# A nanobody at the surface of a DUF6985 domain

The starting design is a 120-residue nanobody modelled against a DUF6985 domain-containing protein from *Ruminococcus albus*. All structures here are computed, as is every judgement of whether a change helps or harms binding; nothing is measured.

Target sequence: MSIVKKNYEYDGAWFGKEKVSFNGRVYEVDVQIDSDDEENIPDDAKEVLTDLLNNMENYSSKVAESILDYYNDRRDELGYSDEENPDYPEVNTAEEILDMVSLIGITVPD

Starting nanobody: QVQLQESGGGLVQPGGSLRLSCAASGLTFFITFMSWYRQAPGKERELVATTSLNLDFPQYADSVKGRFTISRDNAKNTVSLQMNSLKPEDTAVYYCNLFSITVSGTYEYWGQGTQVTVSS

Backbone model:
């Protein structure tokens, strides 16, 4: 899989779309590559993005645990830890949280 | 060098509307959650709304549910807060917050804030 410059547009950063597999599903994601180089996408950024796109599925378990922690922390912060709220259900497993999410964007920093 | 820049605050009459915007730069990849917090004079900072640039499950404080809508533009790493039916008790400094989950750890960043004043 290679990053093709013609599929990107420069507008203060490089913007494009890529397909990535995560949690056994394929997503079309918006990609932002931070760079001041208006002529070319930097080679090191291409390497990082290519590695991520090829290996995203391998991160799903660790990422899911972190998402679950964030979800529950924000739920507690909103005051739901002592209340039932059907709009913000309690979620107890990483597998459940992965079913609630859709991957839509990737940013590669400078 | 993650940076967050809020905009859109101002003075508005009760029942009015404002739209806040927060642009993020220097982001890490993987998962980011962007949130709006607010702090009124003499009160603790409180979470108002949260969503994710990479995930789509927004959450709201009960006090703003139905009146505020968080939305995002992942192409520009921008999150917005549409605030309708504004009340004097919504007066506060509103802060953009970014929480990032990466393979190396989690990181939290804050903007400098934008003032919202709801007054007759």

Numbering is sequential along each chain rather than by an antibody scheme, and residues belong to the binder unless assigned to the target.

In CDR1, F29 and F30 rest against target L52, and the F29 backbone hydrogen-bonds to that of target T107. Target Y70 meets F33 and F99 and forms hydrogen bonds with S35 and T50. Framework residues Y37 and L47 lie against target E77, while CDR3 reaches target Y59, S66 and I67. Each mutant is built on the current lead, initially this design, and compared with it.

## CDR1 and the hydrophobic surface

F30->L/I31->V/L55->N changes F30, which touches target L52 and M56, I31, which touches target I67, and L55, which has no stable partner. Modelling places this mutant level with the current lead, which stays. L30 keeps both contacts and adds target V63, V31 meets target L103 instead, and N55 remains free. Smaller hydrophobic side chains seem adequate in CDR1.

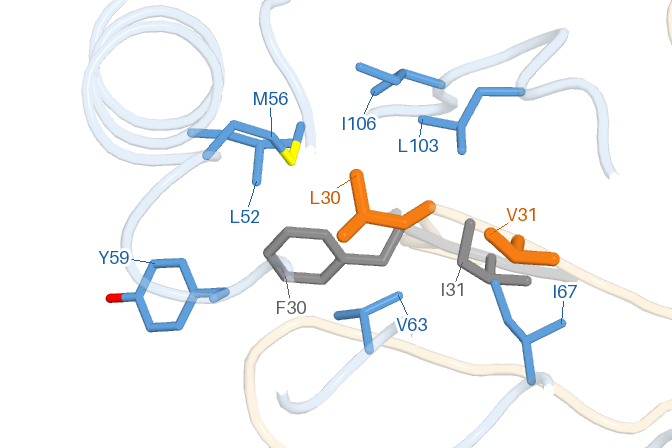
F30->L and I31->V near target L52, M56, V63, I67 and L103, with old side chains gray, new ones orange and the target blue. These views use one predicted model apiece and draw its polar contacts as dashes; the discussion ignores those that don't recur across predictions.

F29->G/F30->L/S52->N replaces both phenylalanines beside target L52, along with the unengaged S52. Set against the current lead, its predicted binding is indistinguishable, and it is not adopted. G29 only skims the target, but L30 gains backbone hydrogen bonds to target I104 and G105, and N52 meets target Y88. These gains may offset the missing ring.

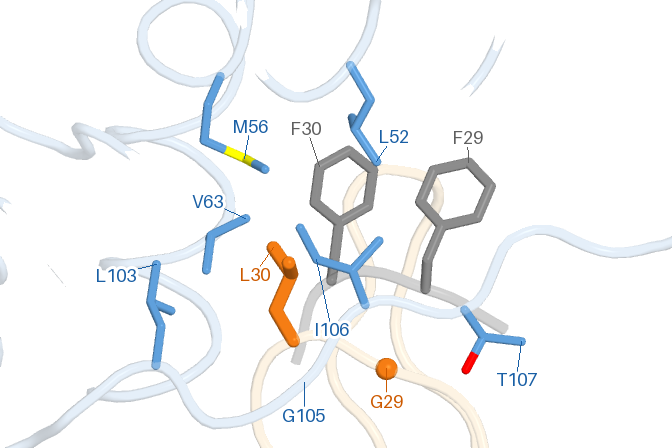
F29->G and F30->L with target L52, M56, V63 and G105 to T107.

G26->F/I31->K/L55->I alters a glycine grazing target D34, the isoleucine against target I67 and the free L55. If these swaps were made, binding would probably be untouched, so the lead stands. F26 just brushes target P109, K31 lies against target I104, and I55 finds no partner. The contact between I31 and target I67 appears dispensable.

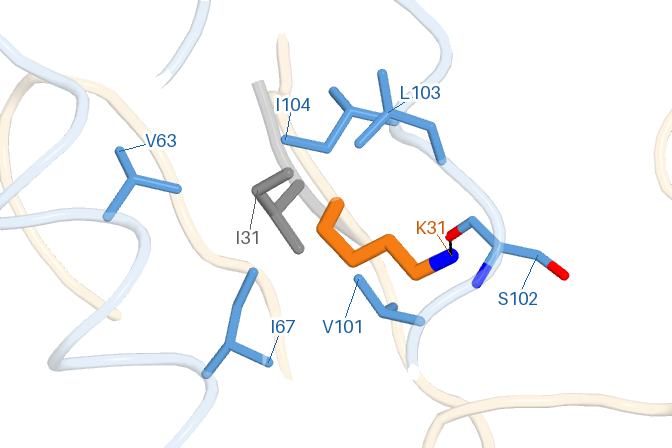
I31->K among target V63, I67 and V101 to I104.

T28->Y/I31->L/F33->I changes residues that brush target T107, touch target I67 and lie against target Y70, respectively. The predicted interaction is weakened, and the mutant is dropped. No reliable pose emerges, so its contacts are unknown. Because position 31 accepts other swaps, suspicion falls on the added bulk at 28 or the lost ring at 33, though neither is isolated.

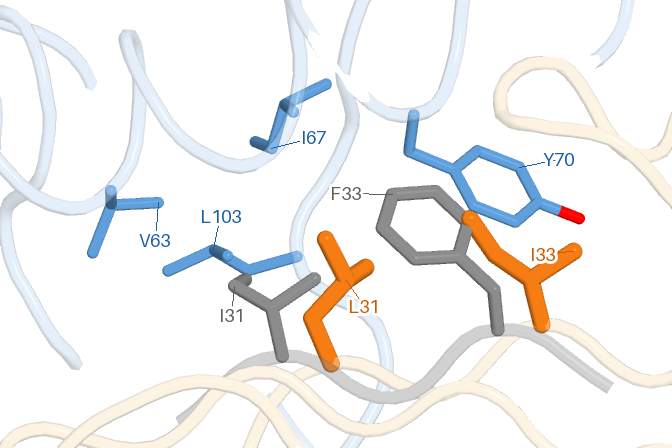
I31->L and F33->I with target V63, I67, Y70 and L103.

## Positions across the CDR loops

L55->V shortens a CDR2 side chain with no lasting target contact. For predicted binding it is neutral, and the lead is unchanged. V55 is also unengaged, although T28 now meets target P109. In this pose, position 55 seems to matter little.

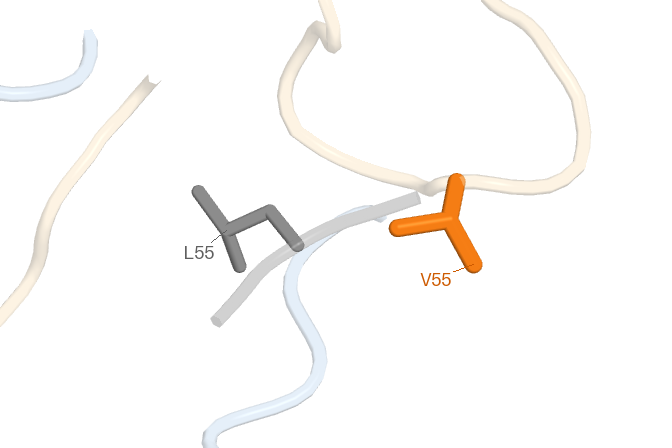
L55->V, with the old binder laid onto the new pose and no target residue near enough to draw.

I101->Q replaces a CDR3 residue lying against target S66 and I67. The swap has a neutral influence on modelled binding and is not kept. Q101 gives up target I67 but hydrogen-bonds to target S66, plausibly an even trade of hydrophobic for polar contact.

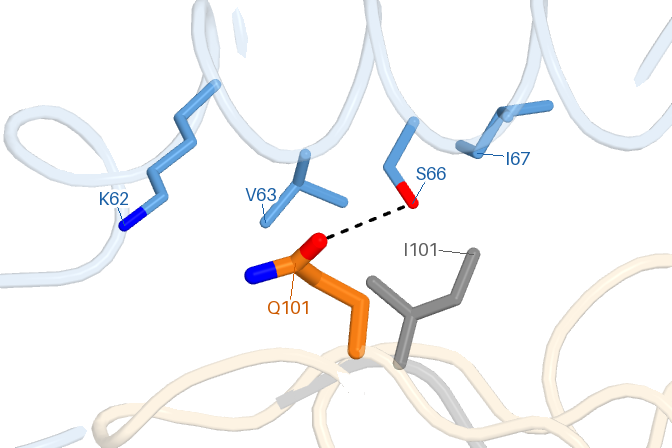
I101->Q beside target K62, V63, S66 and I67.

G26->Y/S35->W/I101->R enlarges the glycine near target D34, the serine bonded to target Y70 and the isoleucine against target S66 and I67. Modelling ranks it far below the current lead, which remains. The pose is too uncertain to read. Tryptophan might crowd target Y70, or arginine might suit target I67 poorly, but their effects cannot be separated.

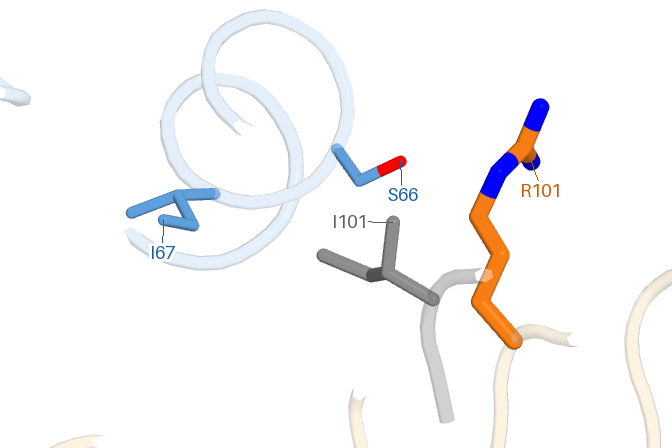
I101->R with target S66 and I67.

## CDR2 and the target segment from S102 to T107

N54->Q lengthens a residue that only grazes target S102. Against the current lead, its predicted binding is far superior, and it becomes the new lead. Q54 forms backbone hydrogen bonds with target I104 and G105, plus a hydrogen bond to target T107. The D56 backbone pairs with target S102, and L55 now touches target L103. The gain probably comes from the whole loop settling along this segment, since backbone bonds depend on loop placement more than on any particular side chain.

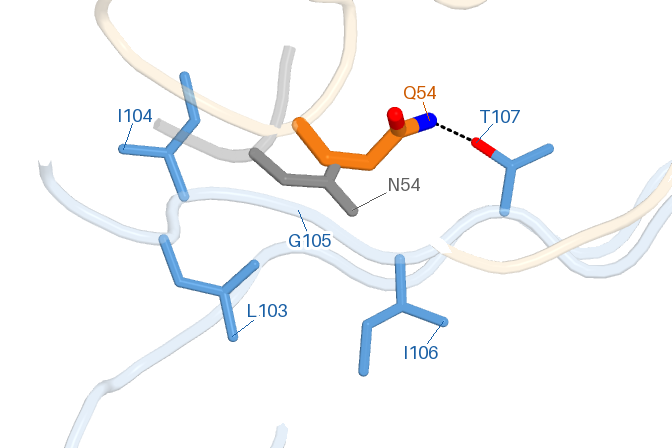
N54->Q alongside target L103 to T107.

F30->L/S35->L/Q54->M changes that glutamine, the serine bonded to target Y70, and F30, now against target F22, L52, M56 and V63. With these swaps, binding would probably be compromised, so the lead is retained. L30 loses target F22, L35 touches target Y70 and R74 without a hydrogen bond, and M54 keeps only the backbone bond to target I104. L55 also disengages. Removing two polar side chains may cost more than the new packing returns.

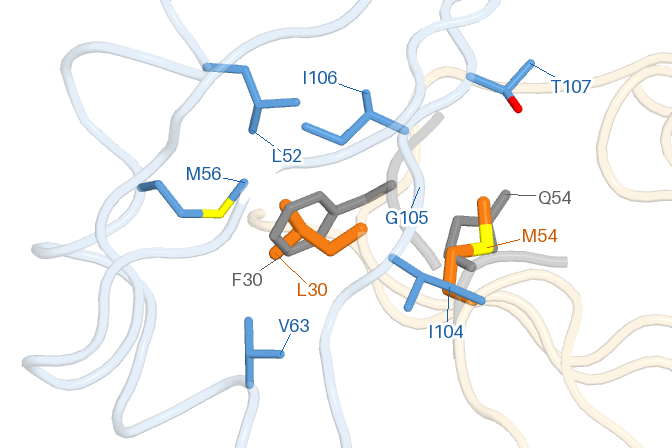
F30->L and Q54->M with target L52, M56, V63 and I104 to T107.

F30->S/L53->N/D56->T alters the ring in that hydrophobic patch, the unengaged L53, and the aspartate paired with target S102. The computed interaction is greatly weakened, and the mutant is discarded. S30 holds no steady contact and T56 merely brushes target M100. Although N53 reaches target I104, Q54 loses its backbone bond there. Both the vacated patch and the disturbed CDR2 pairing are likely contributors.

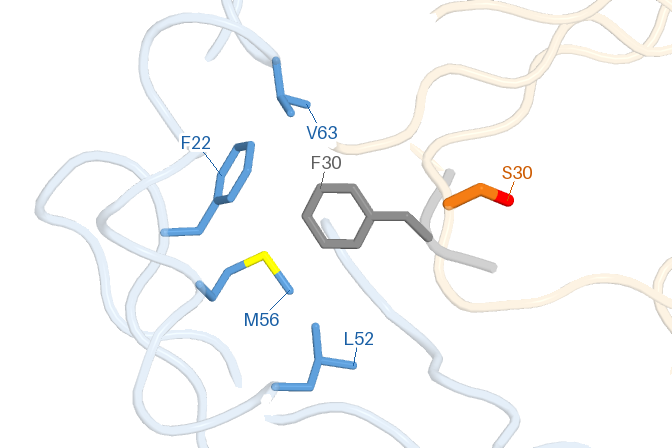
F30->S facing target F22, L52, M56 and V63.

P58->T replaces a CDR2 proline that has no stable target contact. For predicted binding it is strongly beneficial, and this mutant takes the lead. T58 has no stable contact either, yet F29 gains packing against target I106, T107 and V108. Removing proline's backbone constraint may let the binder seat differently, but the local contacts offer no explanation.

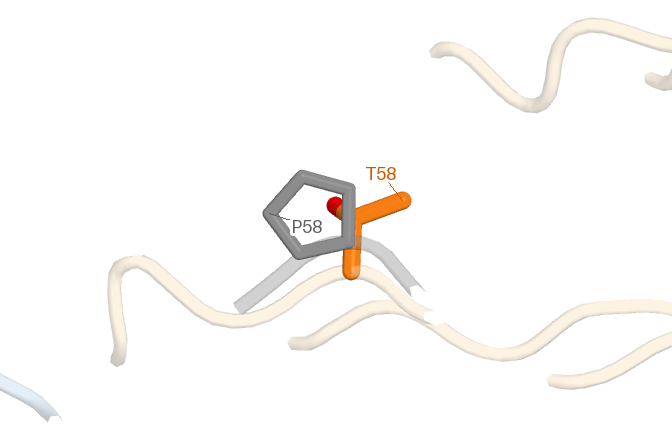
P58->T, with no target residue close enough to be shown.

## The helical face around target I67 and Y70

T50->S/L55->A/T102->L changes a threonine bonded to target Y70, a leucine now against target I67 and L103, and a threonine grazing target V63. The combination strongly disfavors modelled binding and is set aside. S50 keeps its hydrogen bond, L102 has no partner, and A55 only skims the target, while F29 and F30 each lose a contact. Position 55 may need hydrophobic bulk now that CDR2 is engaged, though this swap is not tested alone.

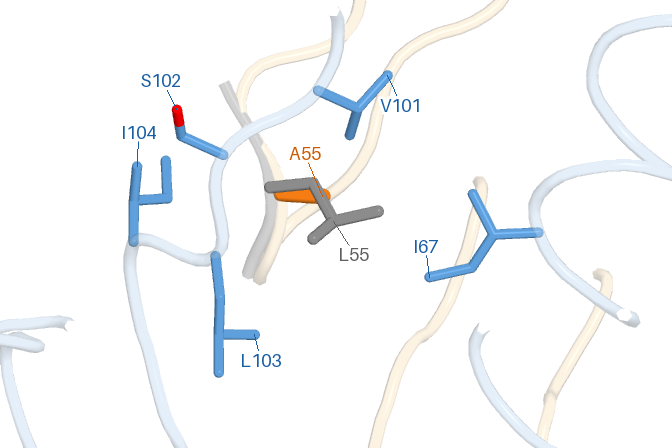
L55->A near target I67 and V101 to I104.

S35->R replaces the serine that hydrogen-bonds to target Y70. Modelling puts it below the current lead, which is kept. R35 touches target Y70 but brings positive charge close to target R74, and F29 loses its contacts with target I106 to V108. Repulsion may contribute, but the mutants carrying tryptophan or leucine here also fare poorly, suggesting a more general lack of room.

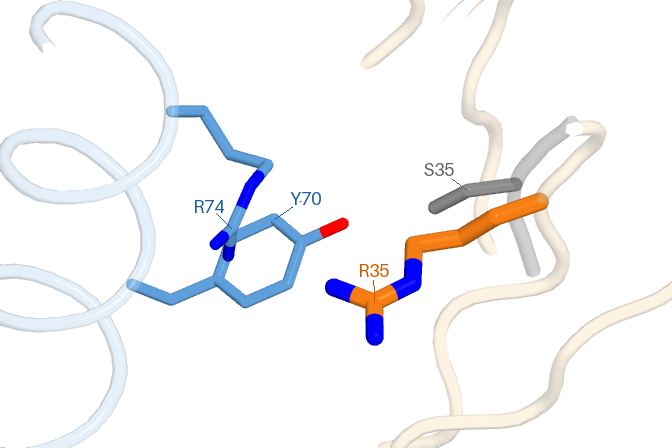
S35->R next to target Y70 and R74.

F30->L/T50->Y/Q54->N changes the ring against target L52, M56, V63 and I106, the threonine bonded to target Y70, and the glutamine bonded to target I104, G105 and T107. Its predicted binding is superior to the current lead's, and all three swaps are carried forward. L30 retains every contact but target I106. Y50 lies against target Y70 and R74, although both it and S35 now lack a hydrogen bond to that tyrosine. The restored N54 keeps the backbone pairing, so glutamine is not required for it in this background. Broad aromatic packing by Y50 is a plausible source of the gain, but no swap can be credited individually.

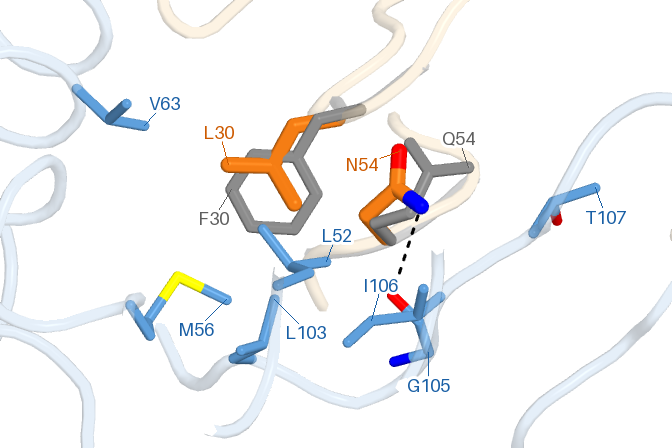
Q54->N and F30->L with target L52, M56, V63 and G105 to T107.

## CDR2 around target V101 and L103

F57->L replaces a ring lying against target Y71, I97 and V101. Binding would probably be unaffected, and the lead keeps phenylalanine. L57 loses target I97 but retains the other two, apparently enough hydrophobic cover for this site.

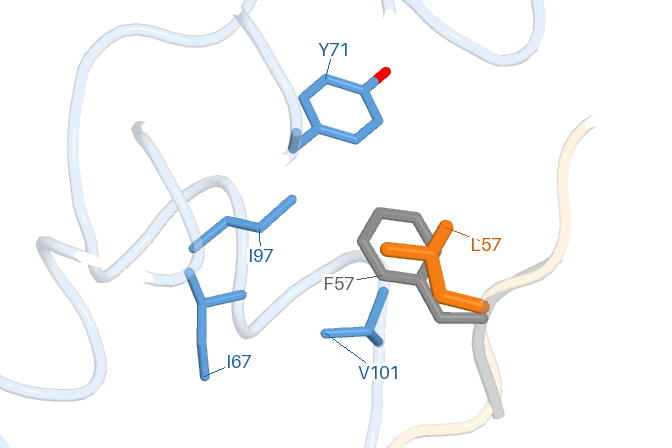
F57->L among target I67, Y71, I97 and V101.

F29->M/N54->L/L55->S alters the ring against target V48, L52 and I106 to V108, the asparagine paired with target I104 and G105, and the leucine against target I67 and L103. The modelled interaction is much weakened, and the lead stays. M29 and S55 make only glancing contact. L54 touches target L103, but the backbone bonds from both 54 and 56 disappear. Losing hydrophobic anchors and backbone pairing together probably explains the decline.

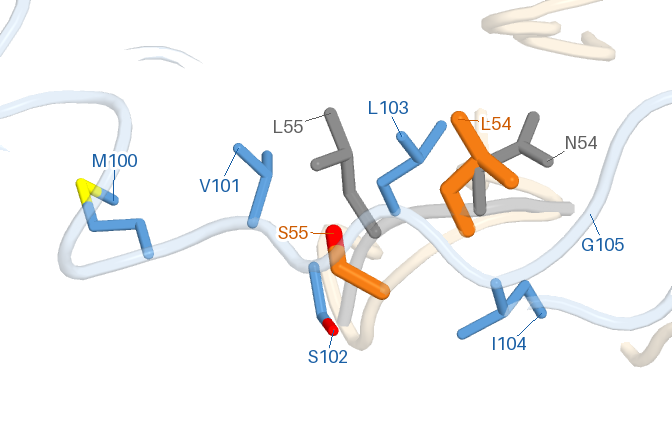
N54->L and L55->S beside target M100 to G105, with the old binder laid onto the new pose.

D56->N removes the charge from a residue that pairs with the backbone of target S102 and touches target I104. Its influence on predicted binding is neutral, so aspartate is retained. N56 makes the same contacts, which evidently do not depend on charge.

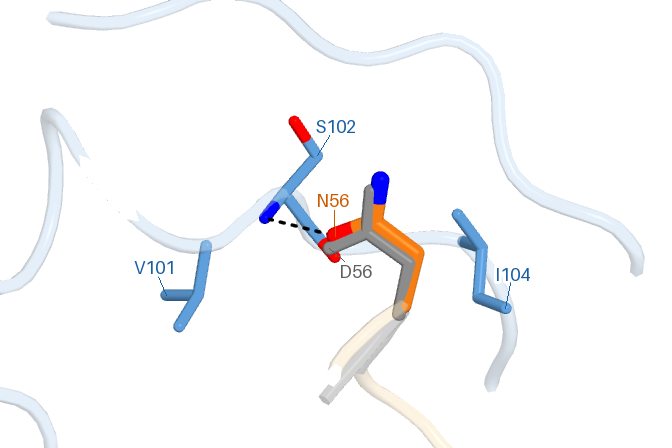
D56->N with target V101, S102 and I104.

## What the target favors

The best design carries F30->L/T50->Y/P58->T, with position 54 back at asparagine. It is predicted to bind far better than the start, through a confidently modelled interface.

Final nanobody: QVQLQESGGGLVQPGGSLRLSCAASGLTFLITFMSWYRQAPGKERELVAYTSLNLDFTQYADSVKGRFTISRDNAKNTVSLQMNSLKPEDTAVYYCNLFSITVSGTYEYWGQGTQVTVSS

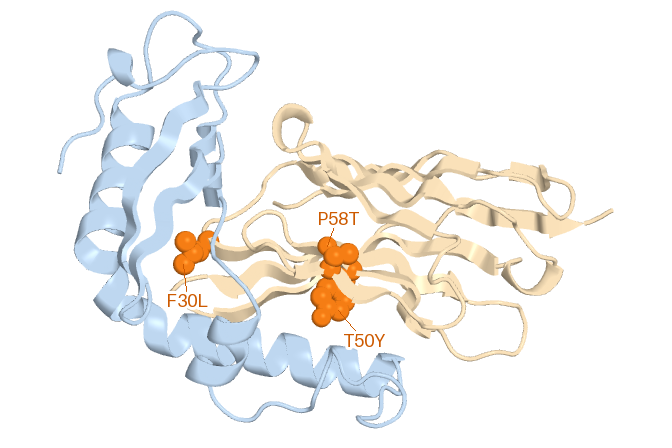
The whole final complex, with the target pale blue, the binder pale orange and side chains that differ from the start as orange spheres.

The predictions favor a CDR2 whose backbone at 54 and 56 pairs with target S102, I104 and G105. Asparagine or glutamine suits 54, aspartate or asparagine suits 56, and threonine is preferred to proline at 58. Hydrophobic side chains surround this pairing: phenylalanine at 29 and leucine or phenylalanine at 30 cover the patch around target L52, leucine at 55 meets target I67 and L103, and phenylalanine or leucine at 57 meets target Y71 and V101. In the best design, aromatic residues at 33, 50 and 99 gather around target Y70, with Y37 and L47 against target R74 and E77.

The models argue against enlarging S35, especially with positive charge near target R74. On the evidence of combined swaps, they also disfavor serine at 30, hydrophobic residues at 54, and small residues at 55 once CDR2 lies against the target.